# Mutations in a minibinder against a Pseudomonas lytic polysaccharide monooxygenase

A binder that settles on exposed loops must cover their nonpolar patches while replacing the hydrogen bonds that their polar groups made with water. This site, on a lytic polysaccharide monooxygenase from Pseudomonas, posed that problem to a 79-residue helical minibinder. All structures and binding outcomes described here were computed, not measured.

Target sequence: MSKNVKDYKNLDEVKKAIPDGQLCSAGNSVDASERASAAKEVGSARILVLANDKSGLDVPANWQAQTLAKGADNKVKMRYKIQAAHNPSYWEIYVSKPDYDPKVRALNWDDLELVGEFGDVSPINGYYELDVDLKDSEGRRVIYSRWQRQDSAGEGFYNCSDVNIVSSR

Starting binder: SEQRRELEELLALLDDPENSLNERLVIVNLMLKVIFGSEEEARRVMAEMAARSKSPQELIDAGKRFAQEALARIRARDQ

This is the structural model for those sequences.
């Protein structure tokens, strides 16, 4: 799901548009993350209306995590599938703090730490690829991505990825 | 009733093998919203089930049982 924030360089304005507990539903698109794809394929017209309310992505739950192996340099290649390229744009990548537990409560901005900033990335074969330094992050985390278009509407795309970060051996 | 029909359709979708575990978790939340008519109550019940569950599948199974029991009550009321 996307949000339009005209003053998108002001993170406080972004946080007003995407308040605590509503982070994962804000950036949901069919092409963004594993958590985000379910609602579009619900079936009937009435179910599609209910599924258009993406707040279910914010609920505390046993979200299935994908194993994400860091390289020896602590980096991972994050691949974001897209339907259409949007350039110029930029990316911010956040990782949840070790004490955040998705079973207990929804994700808040204060649960996140910024780990990566990327300028205008060119798409490759229908993907945006980011080499993200996860530093010493390990175990069950949420990776939160912000893909911000640099235009007057200020459309940004927001996405939660449930991961289990493991070290290279 | 519309509630009955919606819940029956969501239960069928819960069993669709094309849906991932995380997609099924979204369907469980949708079923709770249909049952309670309240996002806030659905969220609370979902969180309580999640706290008792050791895996996504256990949460899905608990949600399915809850919805089947609710559907039985709705069907009895509609008669």
């Amino acid at each position: 799901m996307s949000k339009n924030v005209k003053d998108y360089k002001n993170l406080d304005e972004v946080k007003k548009a995407i308040p605590d507990g509503q982070l994962c539903s804000a950036g949901n698109s069919v092409d963004a993350s594993e958590r985000a794809s379910a609602a579009k394929e619900v079936g009937s017209a009435r179910i599609l209306v209910l599924a258009n309310d993406k707040s279910g992505l914010d609920v505390p739950a046993n979200w299935q995590a994908q194993t994400l192996a860091k390289g020896a340099d602590n980096k991972v290649k994050m691949r974001y599938k897209i339907q259409a390229a949007h350039n110029p744009s930029y990316w911010e990548i956040y990782v949840s703090k070790p004490d955040y537990d998705p079973k207990v409560r929804a994700l808040n901005w204060d649960d996140l730490e910024l780990v990566g900033e990327f300028g205008d990335v060119s798409p490759i074969n229908g993907y945006y690829e980011l080499d993200v330094d996860l530093k010493d992050s390990e175990g069950r985390r949420v990776i939160y991505s912000r893909w911000q278009r640099q235009d007057s509407a200020g459309e940004g795309f927001y996405n939660c990825s449930d991961v289990n970060i493991v070290s290279s051996r | 009733s519309e509630q009955r029909r919606e819940l029956e359709e969501l239960l069928a979708l819960l069993d669709d093998p094309e849906n991932s575990l995380n997609e099924r978790l979204v369907i469980v939340n949708l079923m709770l919203k249909v049952i309670f008519g309240s996002e806030e109550e659905a969220r609370r019940v979902m969180a309580e089930m999640a706290a008792r569950s050791k895996s996504p599948q256990e949460l899905i199974d608990a949600g399915k049982r809850f919805a089947q029991e609710a559907l039985a009550r709705i069907r009895a009321r509609d008669q």

Initially, binder helix 2 lay against target W63 and Q64, helix 3 against target V59, and helix 4 against target N62 and Q64. Binder K33 formed a salt bridge with target D53. Each mutant was built from and compared with the reference, the best design up to that point. All mutations refer to the binder.

## A47G

A47G was expected to be neither a stronger nor a weaker binder than the starting design. Neither alanine nor glycine at this helix 3 position touched the target consistently, so the lost methyl group apparently mattered little. The reference kept A47.

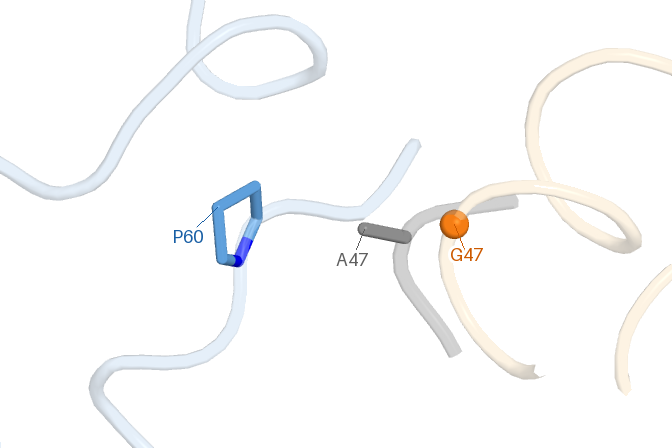
A47G near target P60, with the old side chain in gray, the new one in orange and target residues in blue. The close-ups each come from a single predicted structure, whose polar contacts are dashed; the discussion ignores those that don't recur across predictions.

## N22R

The N22R mutant was expected to be a far weaker binder and was discarded. In helix 2, N22 had rested against target W63 and Q64 and hydrogen-bonded to the Q64 backbone. With arginine, no reliable complex was predicted. A long, charged side chain probably could not fit where the short amide had.

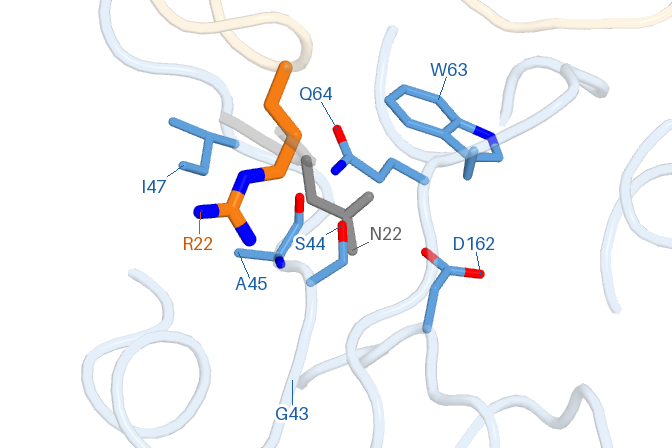
N22R with target residues including I47, W63, Q64 and D162.

## N29Y

With N29Y, the design was expected to be a stronger binder, and it became the reference. The asparagine in helix 2 had only grazed target G56 and V59, whereas tyrosine lay against both. Glycine leaves room for a broad ring and valine offers a nonpolar surface, so better packing plausibly outweighed the loss of a hydrogen bond from binder K33 to target S55.

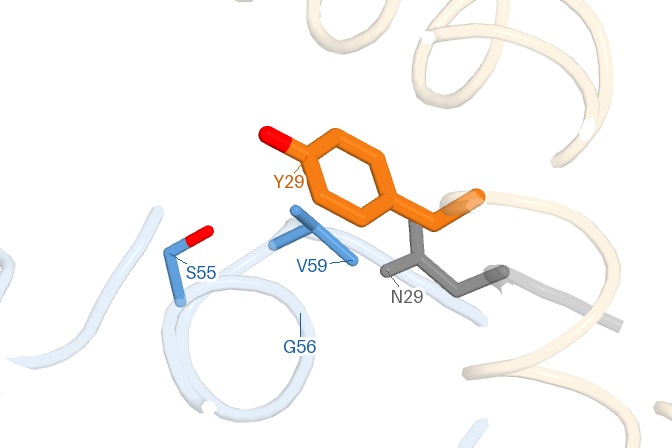
N29Y beside target S55, G56 and V59.

## N19L+L21D+L32P

N19L+L21D+L32P was expected to be a much weaker binder and was not retained. Binder positions 19, in a loop, and 32, in helix 2, had no lasting target contact before or after. L21 had leaned on target Q64, which the shorter aspartate scarcely reached, and binder A50 lost its contact with target A61. Proline may also have distorted helix 2, but the mutations were not tested separately.

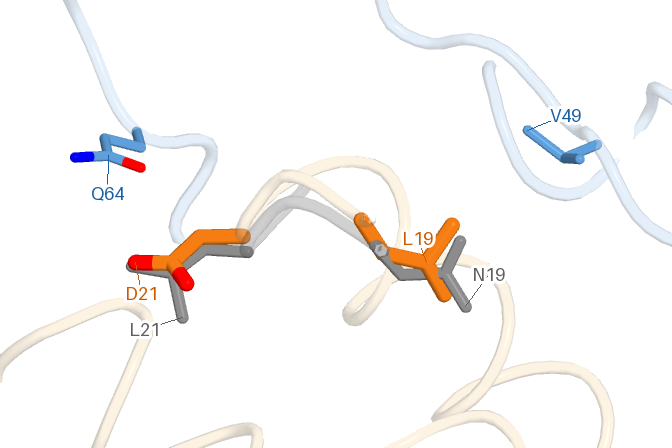
L21D and N19L with target V49 and Q64.

## L21P+N22I+A47E

A far weaker binder was expected from L21P+N22I+A47E, so the reference stood. No dependable binding arrangement emerged. In helix 2, proline replaced the leucine touching target Q64, and isoleucine removed the amide that bonded to the Q64 backbone. Binder A47 had merely brushed target P60. The loss of N22 was a likely contributor, though it was not isolated here.

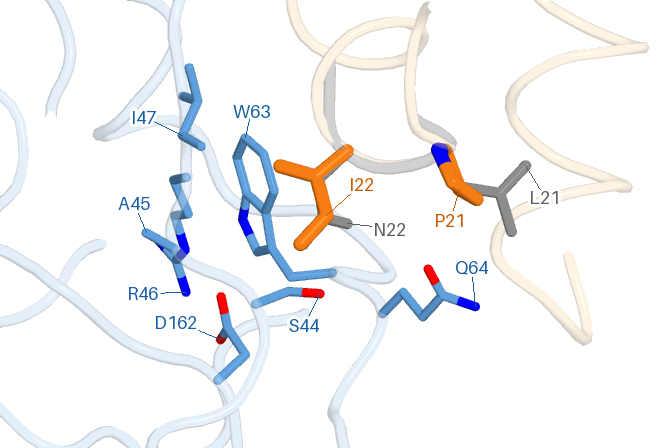
N22I and L21P laid onto the earlier design's pose, near target residues including W63, Q64 and D162.

## V26M+K33T+K54L

V26M+K33T+K54L was expected to be a considerably weaker binder and was dropped. In helix 2, V26 had fitted against target G56 and W63, whereas methionine met target L57. Neutral T33 could not maintain the salt bridge with target D53, which also lost its contact with binder L30. Loop position 54 stayed marginal to target N62, while neighboring binder S53 lost a backbone hydrogen bond to target K103. Either helix mutation could have been costly.

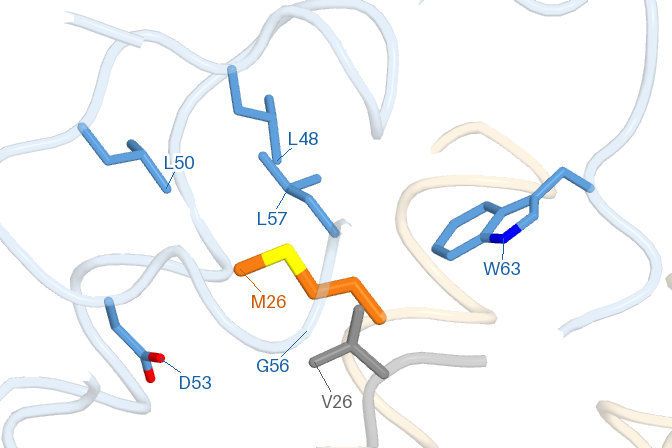
V26M among target residues including D53, G56, L57 and W63.

## N19V+A50D+P56A

The N19V+A50D+P56A mutant was expected to be a stronger binder, and all three mutations entered the reference. The contacts did not explain the gain. Loop position 19 remained free of steady target contacts. In helix 3, D50 gave up the alanine's contact with target A61, and in helix 4, A56 only skimmed target N62 and Q64, where proline had packed. The binder shifted, and its S53 lost backbone hydrogen bonds to target N62 and K103. No single mutation could be credited.

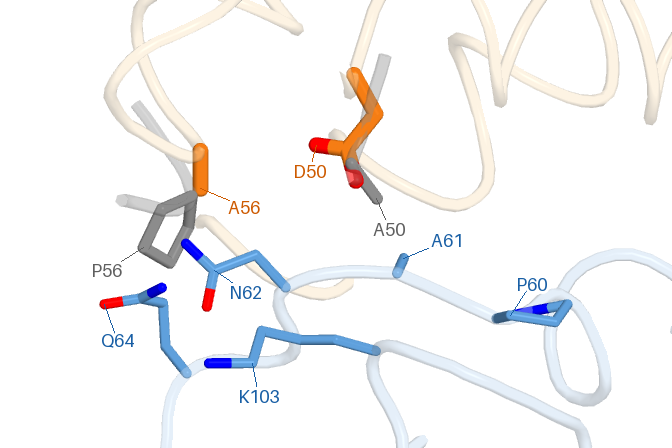
A50D and P56A with target P60, A61, N62, Q64 and K103.

## E6R

E6R was expected to be about as strong a binder as the reference, which kept E6. This helix 1 position made no persistent target contact with either charge. Binder V26 lost its contact with target G56, without evident cost.

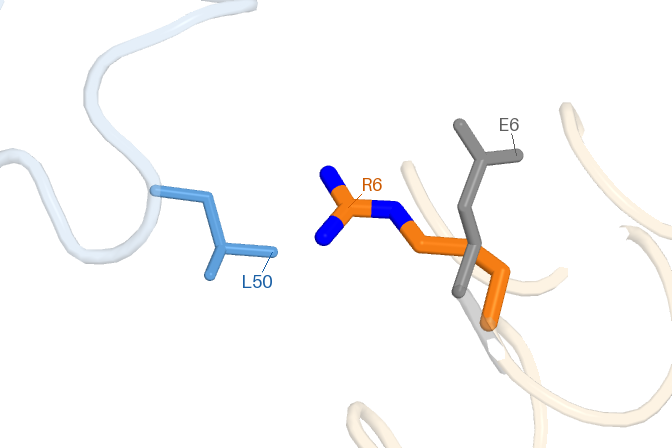
E6R shown with target L50.

## L59Q

L59Q gave a design expected to be a stronger binder, and it replaced the reference. The leucine in helix 4 had lacked a stable target contact. Glutamine lay against target A61 and hydrogen-bonded to both the backbone and the side chain of target N62. The binder shifted, bringing its D50 against these same residues with further hydrogen bonds to N62. An amide can both donate and accept hydrogen bonds, which likely suited this polar loop better than a hydrocarbon did.

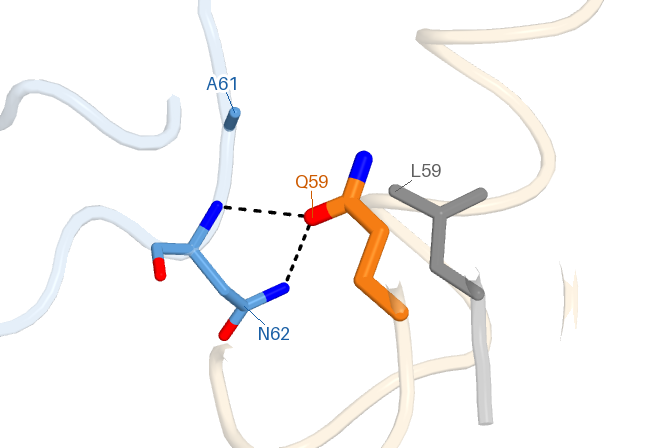
L59Q beside target A61 and N62.

## L21S+N22Y+D50L

L21S+N22Y+D50L was expected to be a much weaker binder and was set aside. Binder S21 exchanged packing for a hydrogen bond to target Q64. In the reference, N22 bonded to the backbones of target R35 and Q64; tyrosine kept only the Q64 bond and extended to target A45 and R46. Binder L50 touched target P60, A61, N62 and K103 but lacked the aspartate's hydrogen bonds and K103 salt bridge. The binder moved, and its S53 and S55 lost their backbone hydrogen bonds to the target. The new packing apparently did not compensate for these polar losses.

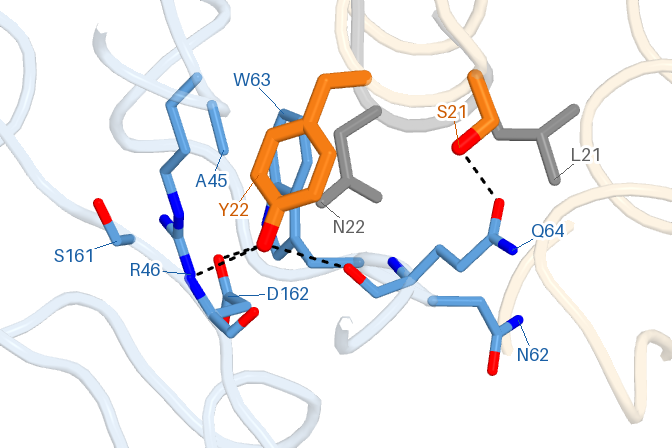
N22Y and L21S with target residues including A45, R46, W63 and Q64.

## I27V+Y29G+A56Y

For I27V+Y29G+A56Y, the expectation was a far weaker binder, and the reference was unchanged. The mutant could not be placed on the target with confidence. Binder I27, in helix 2, had made no regular target contact, but Y29G removed the ring covering target G56 and V59. A56Y added bulk where the binder backbone hydrogen-bonded to that of target N62. Lost packing, crowding or both may have been responsible.

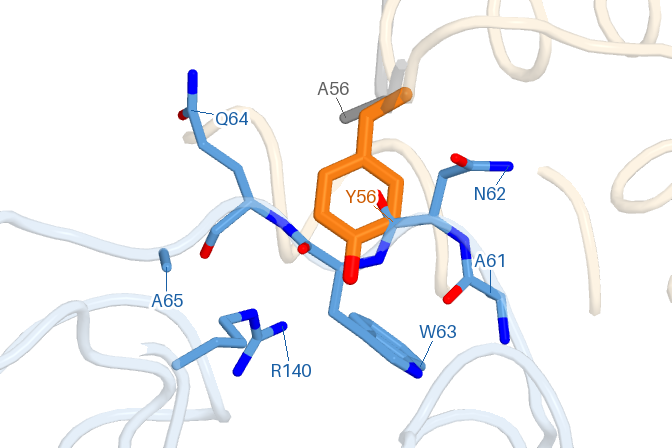
A56Y laid onto the earlier design's pose, near target residues including N62, Q64 and R140.

## L21K+N22D+D50E

The L21K+N22D+D50E mutant was expected to be a far weaker binder and was not kept. No credible complex was obtained. Lysine put a charge where leucine had met target Q64, and glutamate lengthened the side chain facing target N62 and K103. Aspartate at binder position 22 preserved the shape of asparagine but lacked its donor group, which may have left target backbone carbonyls without a partner.

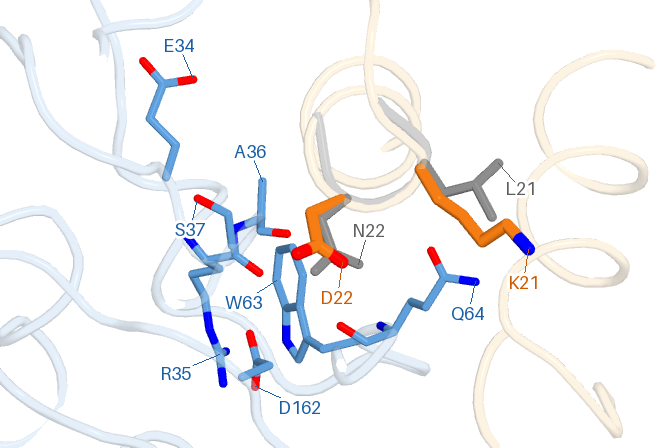
N22D and L21K laid onto the earlier design's pose, near target residues including R35, W63, Q64 and D162.

## L13M+N22L+K54L

A much weaker binder was expected for L13M+N22L+K54L, leaving the reference in place. Its position on the target was uncertain. Binder L13, in helix 1, had touched target L50, and binder K54 had hardly reached target N62. Leucine at position 22 was near asparagine in size but had no side-chain hydrogen-bonding group, making it the likeliest cause, though not a proven one.

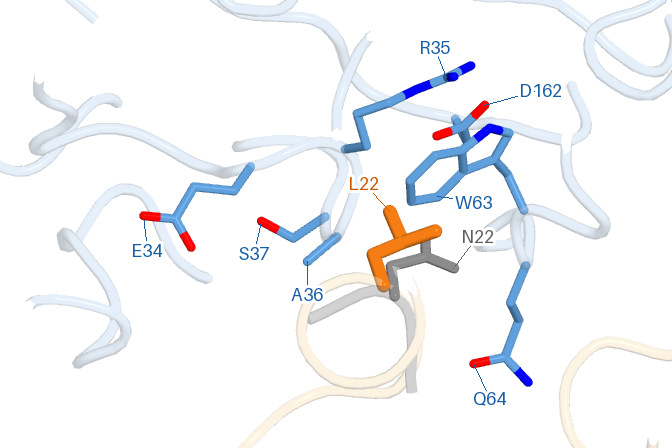
N22L laid onto the earlier design's pose, near target residues including R35, A36, W63 and Q64.

## E23K+E39D+K54E

E23K+E39D+K54E was expected to be a binder of similar strength and was not adopted. Faint contacts disappeared between binder position 23 (helix 2) and target E34, R46 and I47, and between binder position 39 (helix 3) and target S55. Binder position 54 still only grazed target N62. These residues were probably too peripheral for two charge reversals to matter much.

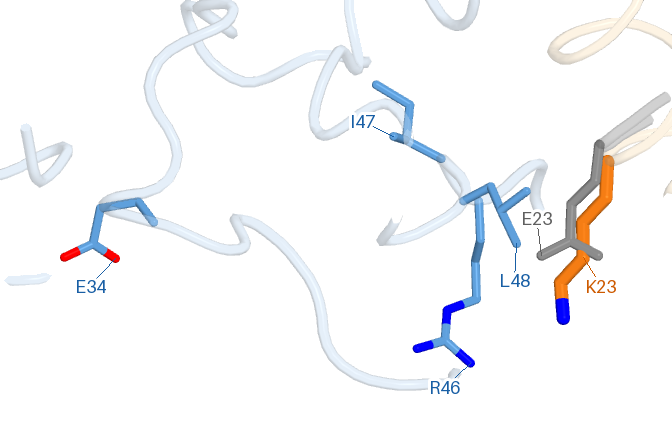
E23K near target E34, R46, I47 and L48.

## N22Q

With N22Q, the design was expected to be a far weaker binder, and N22 was retained. Asparagine had nestled among target R35, A36, W63 and Q64, bonding to the R35 and Q64 backbones. Glutamine carried the same amide one methylene farther out, yet yielded no reliable complex. The site therefore appeared to require a particular reach as well as a particular chemistry.

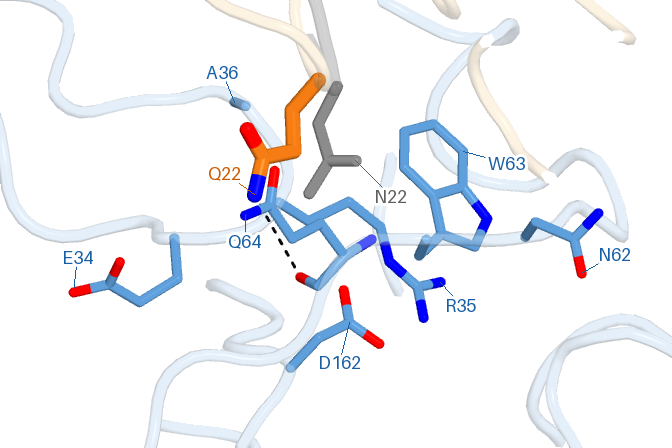
N22Q with target residues including R35, A36, W63 and Q64.

## D50A

D50A was expected to be an essentially equivalent binder, and the reference kept D50. Alanine preserved the contact with target A61 and the backbone hydrogen bond to target N62, but lost the side-chain bond to N62 and all contact with target K103. Binder A56 gained contact with target Q64, while binder S55 lost its bond to target N62. The salt bridge thus seemed dispensable, perhaps because water competes well for exposed charges.

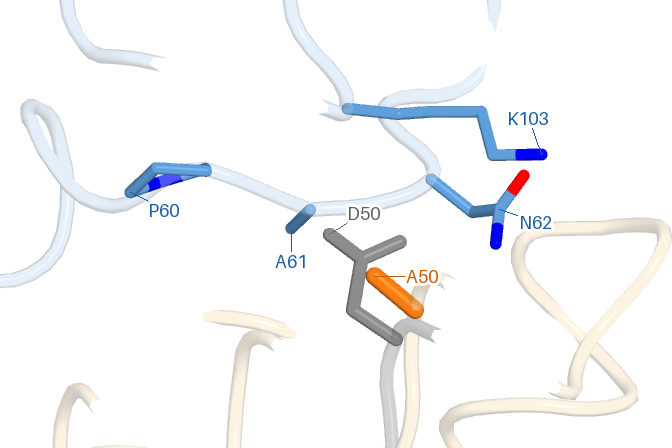
D50A with target P60, A61, N62 and K103.

## S55K

S55K was expected to be no stronger or weaker as a binder and was not carried forward. Both serine and lysine in this binder loop made a backbone hydrogen bond to target N62, which plausibly explained the indifference to the side chain.

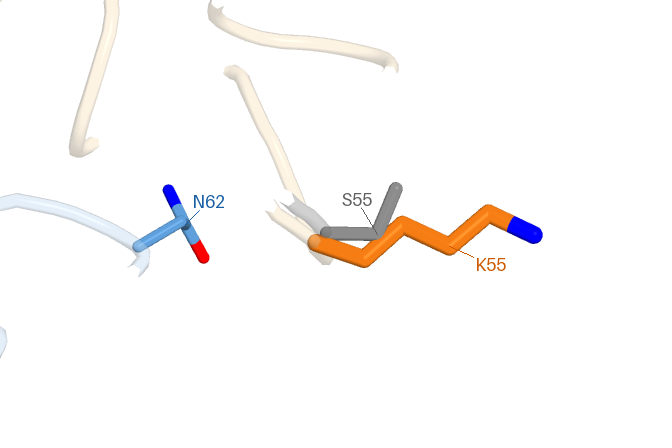
S55K beside target N62.

## Final design and preferences of the target

The best design carried N19V+N29Y+A50D+P56A+L59Q. It was expected to be a far stronger binder than the starting design, and its interface was predicted with confidence.

Final binder: SEQRRELEELLALLDDPEVSLNERLVIVYLMLKVIFGSEEEARRVMAEMDARSKSAQEQIDAGKRFAQEALARIRARDQ

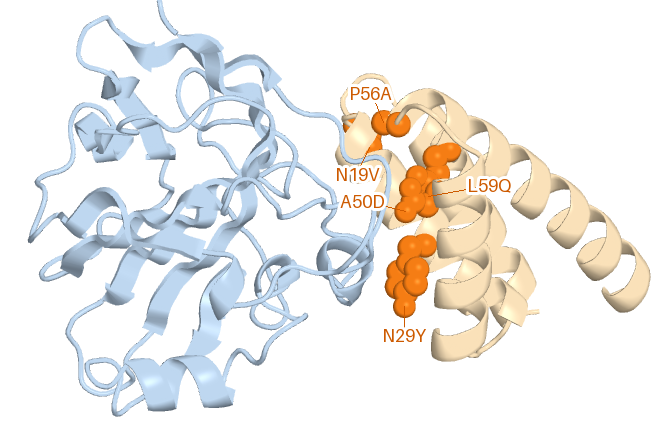
The final complex, with the target in pale blue, the binder in pale orange and side chains that differ from the start as orange spheres.

The predictions favored asparagine at binder position 22, lying against target W63 and bonding to the backbones of target R35 and Q64. They also favored tyrosine at binder position 29, covering target G56 and V59, and glutamine at binder position 59, pairing with target N62.

Nonpolar binder residues L21, L25 and V26 lined the surface around target W63 and Q64, and binder K33 paired with target D53, although their individual contributions were not established. Binder positions 50, 53, 55 and 56 gripped target N62 largely through backbone hydrogen bonds. Position 50 accepted alanine or aspartate, and position 55 serine or lysine. Charge reversals at peripheral binder positions 6, 23 and 54 brought no predicted benefit.

Above all, the predictions argued against replacing binder N22, even with glutamine. Proline in helix 2, removal of the Y29 ring or the K33 charge, and bulk at binder position 56 were also associated with much weaker predicted binding, but only alongside other mutations.